Client: The target is an SRPBCC domain-containing protein from Planctomycetia: MSELKTFEIGCVQYELEIEIKADRTVVWKALIEQPDRWWLPDFRMVDEASTVEFDVRPGGHGLIESRDGGGFLVWYTIQFYQPDEFKIYLVGNVAPDWGGPSTSNLCLSLDRRGDGSVLKLSDTHHGHVSEAYMGSLKDGWAKLFGEGLRRHVESVD
The starting minibinder is: SKEEMIEKIIELVENFKSLDEEHRQRMKDVLREIFENDELSLEEAAALIEELADELPPGMGVLFMKIFRVMAQYQRENQ

Backbone model:
Amino acid sequence: MSELKTFEIGCVQYELEIEIKADRTVVWKALIEQPDRWWLPDFRMVDEASTVEFDVRPGGHGLIESRDGGGFLVWYTIQFYQPDEFKIYLVGNVAPDWGGPSTSNLCLSLDRRGDGSVLKLSDTHHGHVSEAYMGSLKDGWAKLFGEGLRRHVESVD
Amino acid sequence: SKEEMIEKIIELVENFKSLDEEHRQRMKDVLREIFENDELSLEEAAALIEELADELPPGMGVLFMKIFRVMAQYQRENQ
């Protein structure tokens, strides 16, 4: 016997800035073309041996993690892609099984800062969210971009 | 079985590379205590797990998603 299940809904936003000692063009190339090189193993939801790629074509699959002969996860679809301004806006869904239902609007941009770049991240979740869980996700993205992406880019002289 | 669910969840914690040994052991202990409490529903257990986020080092969001996935699978198999 199934009944309607209701969820309290909300909207929570956080922002991050990650300084990277490299030119915006170098950072952008790594961000868009090389996600498999910096997407940390702990962040692989499909399989430790999965691949992560961006398909930035109009109507493409977006940011997808997949395993040959296995499953896949669409981390984000792409709402807006403007590479000459170093901006990409992403939309991702969190299934009820994973703590949702909710939707993430993740906006990434790169600006110049000193001799390098700053990656600006704005993430807004709406739907079934809690502040504690959102804090954990914020810290996760800070690690992925601050340790994964930054370390990858800065290892290339 | 519930025991299989618990073992899968503990394995997720064991394999999470970003967790130092002190926090890993504390998390395993708390999760066992939560799931071995027969008075808690899975929904109540999930709420308690979300509260753990304030006590843990950064970067745990994906681990919680993995844990919730295992719990949801168990719940569907035991309806």
């Amino acid at each position: 016997m199934s009944e309607l299940k209701t969820f309290e809904i909300g909207c929570v936003q956080y922002e991050l800035e990650i300084e990277i000692k490299a030119d915006r063009t170098v950072v952008w190339k790594a961000l868009i073309e090389q996600p498999d090189r910096w997407w940390l193993p702990d962040f692989r939801m499909v399989d430790e041996a999965s691949t992560v790629e961006f398909d930035v074509r109009p109507g493409g699959h977006g940011l997808i993690e997949s395993r040959d002969g296995g499953g896949f996860l669409v981390w984000y679809t792409i709402q807006f892609y403007q590479p000459d301004e170093f901006k990409i806006y992403l939309v991702g869904n969190v299934a009820p099984d994973w703590g949702g239902p909710s939707t993430s609007n993740l906006c990434l941009s790169l600006d110049r800062r000193g001799d390098g770049s700053v990656l600006k991240l704005s993430d807004t979740h709406h739907g079934h969210v809690s502040e504690a869980y959102m804090g954990s996700l914020k810290d996760g993205w800070a690690k992925l971009f601050g340790e994964g992406l930054r370390r990858h880019v800065e290892s290339v002289d | 079985s519930k025991e299989e669910m618990i073992e899968k969840i503990i394995e997720l914690v064991e394999n999470f590379k970003s967790l130092d040994e002190e926090h890993r052991q504390r998390m395993k202990d708390v999760l066992r205590e939560i799931f071995e409490n027969d008075e808690l529903s899975l929904e109540e257990a999930a709420a308690l797990i979300e509260e753990l986020a304030d006590e843990l080092p950064p970067g745990m969001g994906v681990l919680f998603m993995k844990i919730f996935r295992v719990m949801a699978q168990y719940q569907r198999e035991n309806q």
Where do they meet?

Consultant: The binder's fourth helix lies against target Phe43, Met45, Asp97, Trp98 and the helical stretch around Tyr133 and Leu137. Binder loop residues 16 to 18 meet target Asp42. Every structure and binding effect here, however plausible, is only a prediction.

Client: What does the binder mutation R69G do?

Consultant: It is predicted to stabilize the complex and becomes the reference. In helix 4, Arg69 rests against target Trp98. Glycine gives that up but keeps the backbone hydrogen bond to target Asp97. Binder Val62 also gains contact with target Trp75, so removing bulk may let the helix settle differently.

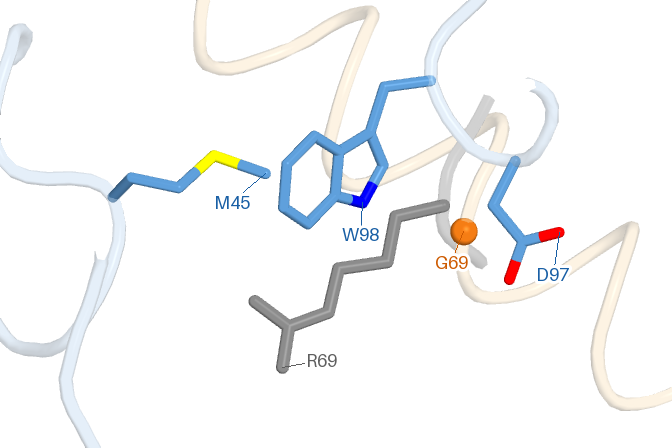
R69G beside target Met45, Asp97 and Trp98, with the old side chain gray, the new orange and the target blue. Only one of the repeated predictions is pictured each time, with dashes for its possible hydrogen bonds; the text follows the consensus of the predictions, so the two can differ.

Client: And F16Y, E50D, A53G and F68Y together?

Consultant: They come out behind in the prediction. Both tyrosines keep the phenylalanines' partners, target Asp42 and Trp98, while binder Val62 loses target Trp75. Glycine may weaken helix 3, but no single cause is clear.

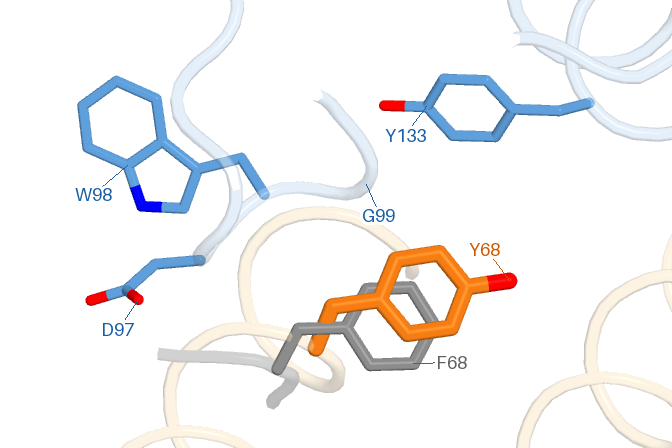
F68Y near target Asp97, Trp98, Gly99 and Tyr133.

Client: What about N15R?

Consultant: It scores far below the reference, with no reliable binding pose. Asn15, in helix 1, has no lasting target contact to lose, so the contacts leave this unexplained.

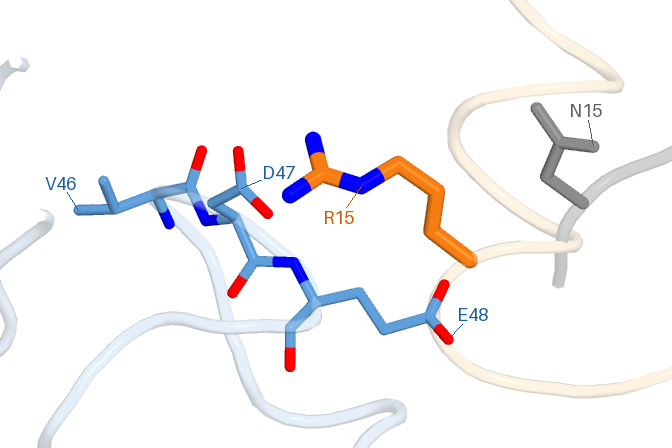
N15R overlaid on the earlier pose, near target Val46, Asp47 and Glu48.

Client: K17Q with R24K?

Consultant: The prediction is level, so the reference stays. Gln17 trades lysine's salt bridge to target Glu48 for contact with target Pro41, keeping the backbone hydrogen bond to target Asp42. Position 24 stays off the interface.

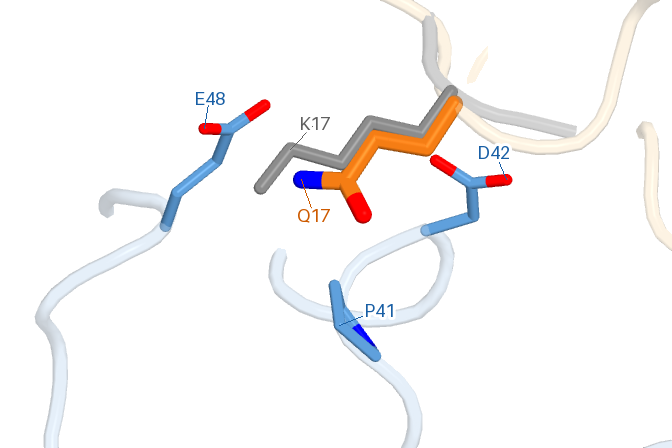
K17Q with target Pro41, Asp42 and Glu48.

Client: K66E with R76M?

Consultant: These are predicted to destabilize the complex greatly, leaving the pose uncertain. In the reference, Lys66 hydrogen-bonds to the backbone of target Arg44, and Arg76 forms a salt bridge with target Asp97. Removing both positive charges from helix 4 probably suits this acidic surface poorly.

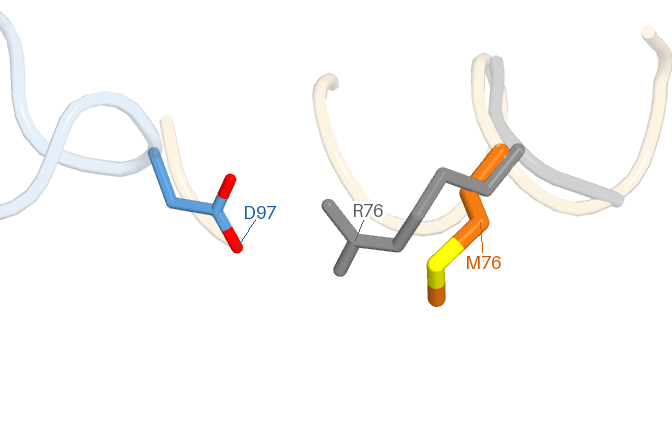
R76M overlaid on the earlier pose, beside target Asp97.

Client: How do H23E, R24K, G61I and F68H fare?

Consultant: They come out ahead in the prediction and carry forward. Where Gly61 makes no stable contact, isoleucine nestles against target Tyr133, Ser136 and Leu137. His68 keeps target Trp98 and adds Gly99, while positions 23 and 24 remain clear. The new hydrophobic packing is a likely contributor, though this trial cannot isolate it.

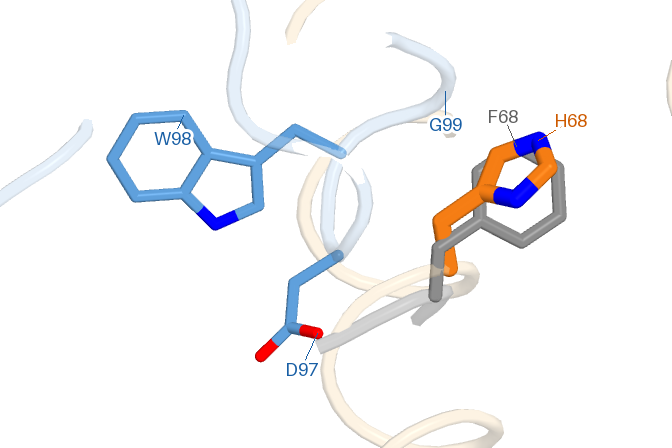
F68H beside target Asp97, Trp98 and Gly99.

Client: G59N and H68L?

Consultant: They score about even with the reference, which stays. Asn59, in a loop, adds a hydrogen bond to the backbone of target Ser136. Leu68 keeps target Trp98 but loses Gly99, and binder Val62 leaves target Trp75. Gains and losses may cancel.

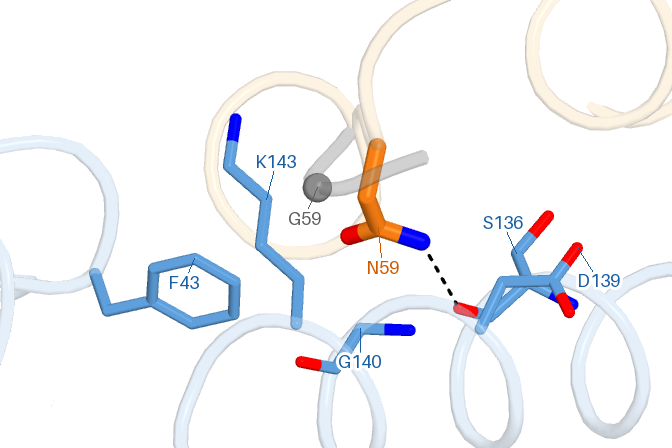
G59N among target Phe43, Ser136, Asp139, Gly140 and Lys143.

Client: F16M and E36S?

Consultant: The pair is predicted to stabilize the complex, giving a new reference. Flexible Met16 lies against target Asp42 as phenylalanine does, and neighboring Lys17 now leans on it too. Position 36 is off the interface. The loop may fit better, but contacts are also lost elsewhere, so the cause is unclear.

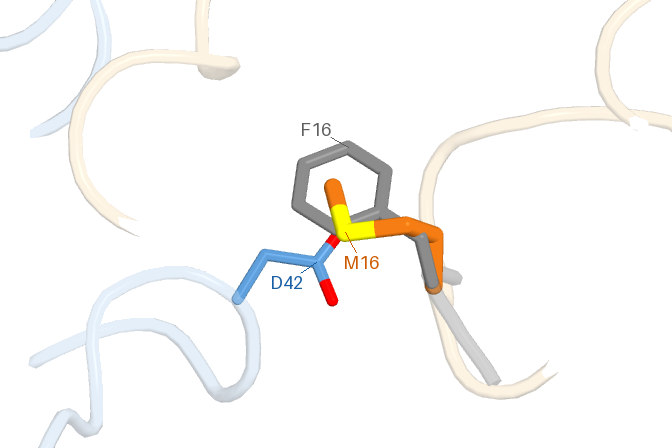
F16M beside target Asp42.

Client: M16E with F64Y?

Consultant: That falls far behind in the prediction. Glu16 puts a negative charge beside target Asp42, and binder residues 17 and 18 lose their backbone hydrogen bonds to it, suggesting repulsion. Tyr64 also loses phenylalanine's contact with target Ser136.

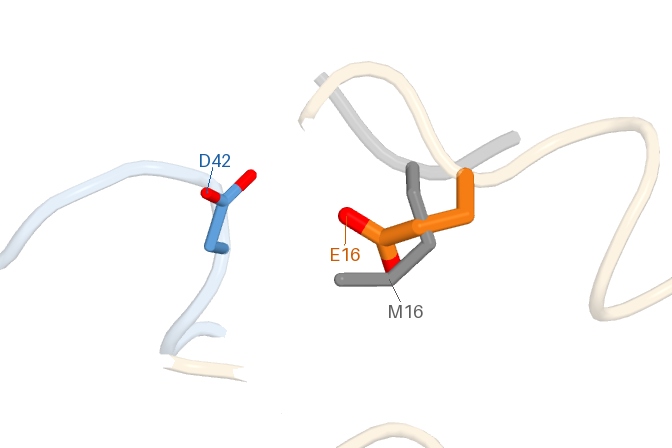
M16E beside target Asp42.

Client: E50D, K66H, G69A and R76M?

Consultant: This set scores far below the reference. The shorter Asp50 loses glutamate's hydrogen bond to target Ser130, and Met76 loses the salt bridge to target Asp97. His66 shifts its hydrogen bond from the backbone of target Arg44 to that of Met45, while Ala69 keeps its backbone bond. The lost polar links may matter most.

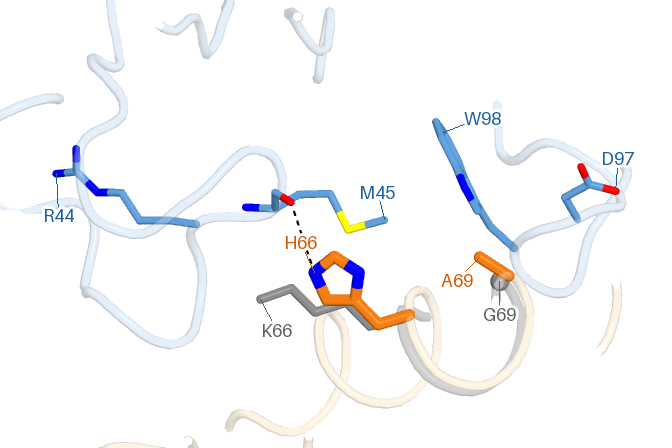
K66H and G69A with target Arg44, Met45, Asp97 and Trp98.

Client: E50G and A53L, both in helix 3?

Consultant: They leave predicted stability about unchanged and are not kept. Gly50 gives up the bond to target Ser130, and Leu53 finds no partner. Binder Ile61 gains target Phe43, and binder Pro58 gains target Asp139 and Lys143, perhaps compensating.

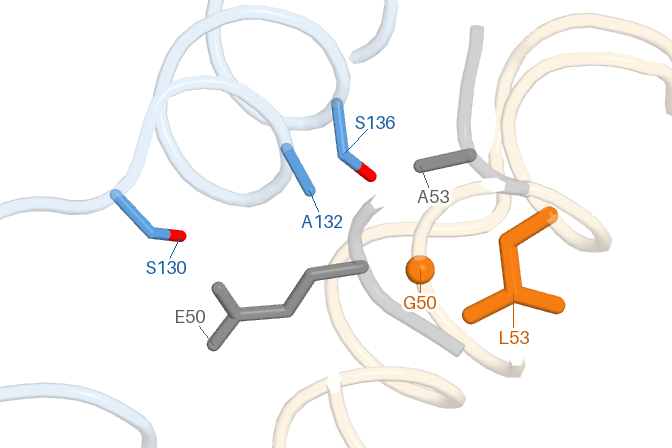
E50G and A53L near target Ser130, Ala132 and Ser136.

Client: What about N15R again, with F64I?

Consultant: This variant comes out ahead in the prediction and becomes the reference. Arg15 forms a salt bridge with target Glu48, which asparagine only grazes. Ile64 contacts target Tyr133 instead of Ser136, and binder Glu50 also settles against that ring. Given its earlier result, arginine's effect seems to depend on the surrounding sequence.

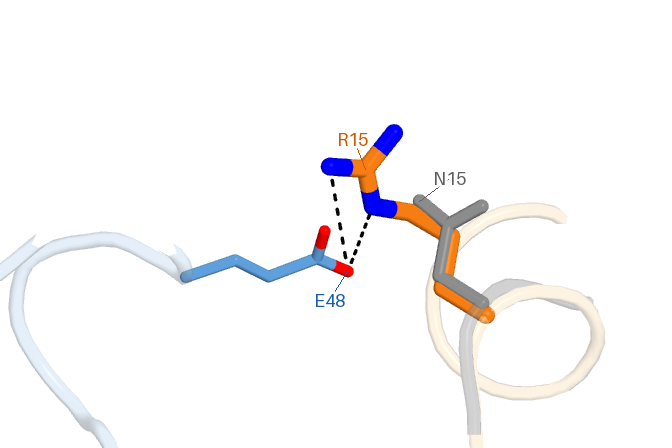
N15R beside target Glu48.

Client: R15F, E50M, V62G and A72F?

Consultant: They are predicted to destabilize the complex severely, and no dependable pose emerges. They remove the side chains bonding to target Glu48 and Ser130, along with the valine tucked against target Phe43, Met45 and Trp75. Phe72 might also crowd target Asp97. Any of these could contribute.

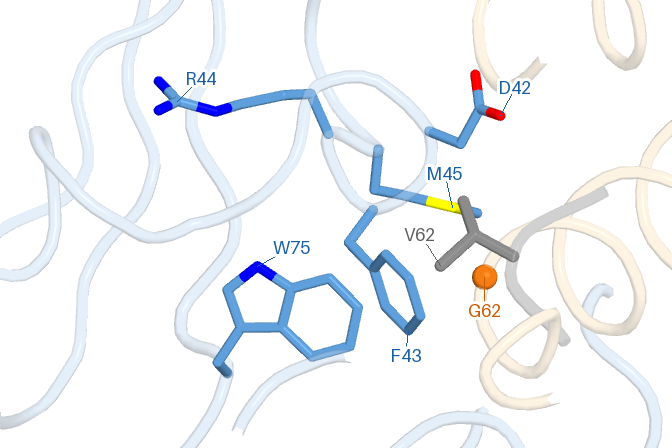
V62G overlaid on the earlier pose, near target Phe43, Met45 and Trp75.

Client: K17Q by itself?

Consultant: It ties with the reference in the prediction, so lysine stays. Glutamine retains contact with target Pro41 and the backbone hydrogen bond to target Asp42. The main chain seems to matter more here than the charge.

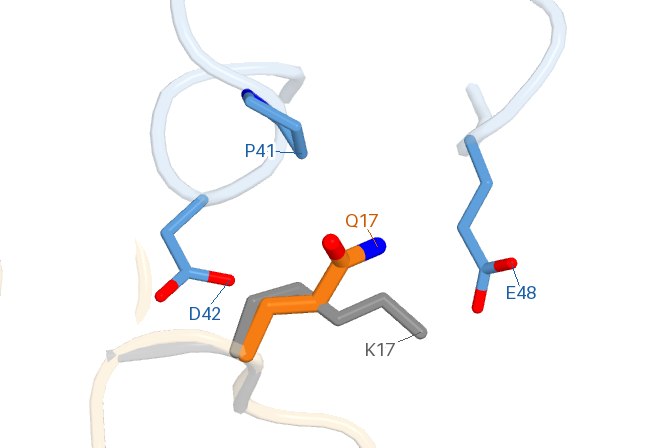
K17Q alongside target Pro41, Asp42 and Glu48.

Client: E11A, Q25V, L42M and D54G?

Consultant: They score above the reference and are kept. Only position 54, in helix 3, approaches the target. Its aspartate sits near target Asp139, and glycine plausibly relieves that repulsion, though the other mutations may help. Binder Arg15 loses its salt bridge, which therefore looks dispensable.

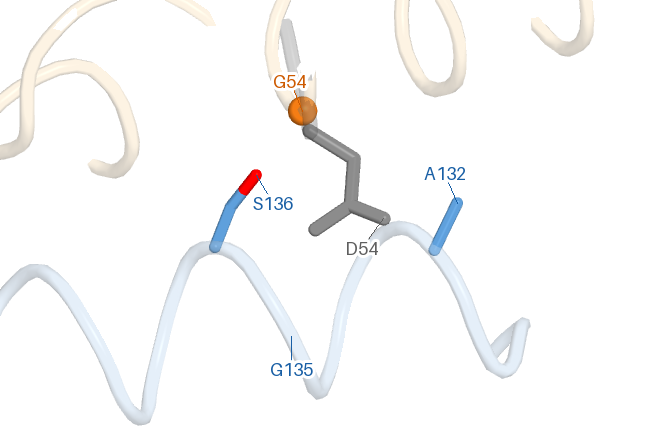
D54G near target Ala132, Gly135 and Ser136.

Client: E43F, A53D, I61E and R76L?

Consultant: They come out well behind in the prediction. Phe43 and Leu76 on the binder give up salt bridges to target Lys5 and Asp97. Asp53 meets target Ser136. Glu61 gains a hydrogen bond to the backbone of target Gly140 but loses target Phe43 and Tyr133, and its charge probably suits that hydrophobic patch poorly.

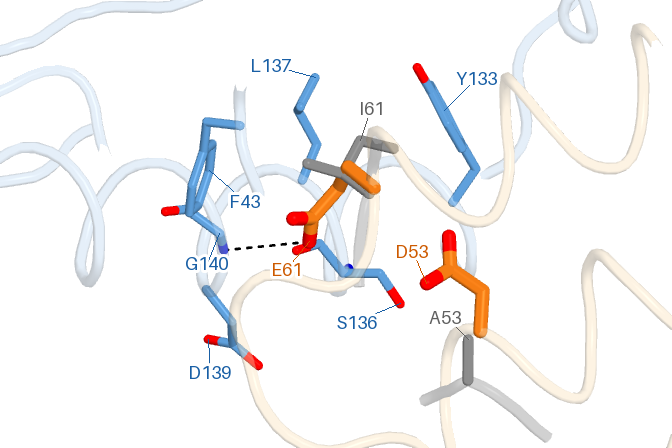
I61E and A53D among target Phe43, Tyr133, Ser136, Leu137, Asp139 and Gly140.

Client: Which design is best overall?

Consultant: The reference that gains E11A, Q25V, L42M and D54G. It also carries N15R, F16M, H23E, R24K, E36S, G61I, F64I, F68H and R69G, and scores far above the start, with a confidently predicted interface. Its sequence is: SKEEMIEKIIALVERMKSLDEEEKVRMKDVLREIFSNDELSMEEAAALIEELAGELPPGMIVLIMKIHGVMAQYQRENQ

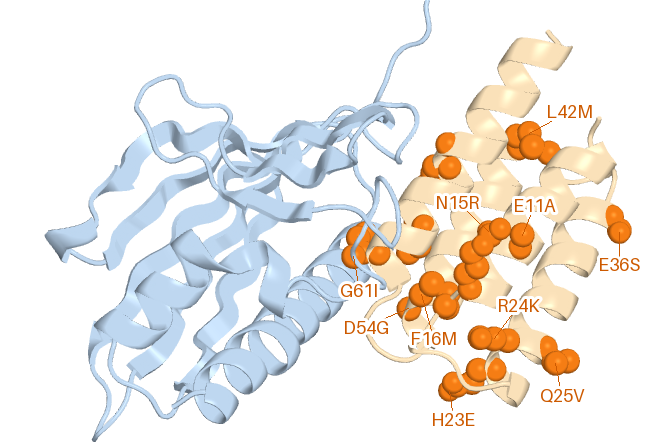
The final complex, with the target pale blue, the binder pale orange and the changed side chains as orange spheres.

Client: So what does this target want from a binder?

Consultant: The predictions favor hydrophobic side chains on helix 4, with Ile61, Val62, Ile64 and Met65 covering target Phe43, Met45, Trp75, Trp98, Tyr133 and Leu137. His68 fits against target Trp98, and glycine does better than arginine at 69, where the backbone bonds to target Asp97.

Around that core, they favor an uncharged residue such as methionine at 16, with binder residues 17 and 18 hydrogen-bonding to target Asp42. Binder Lys66 reaches the backbone of target Arg44, while binder Arg76 and Glu43 pair with target Asp97 and Lys5. Binder positions 17 and 50 tolerate some change.

Avoid acidic side chains near target Asp42 or Asp139, charge at binder position 61, and loss of Val62, Lys66 or Arg76. These cautions are inferences, since each comes from mutations made in groups.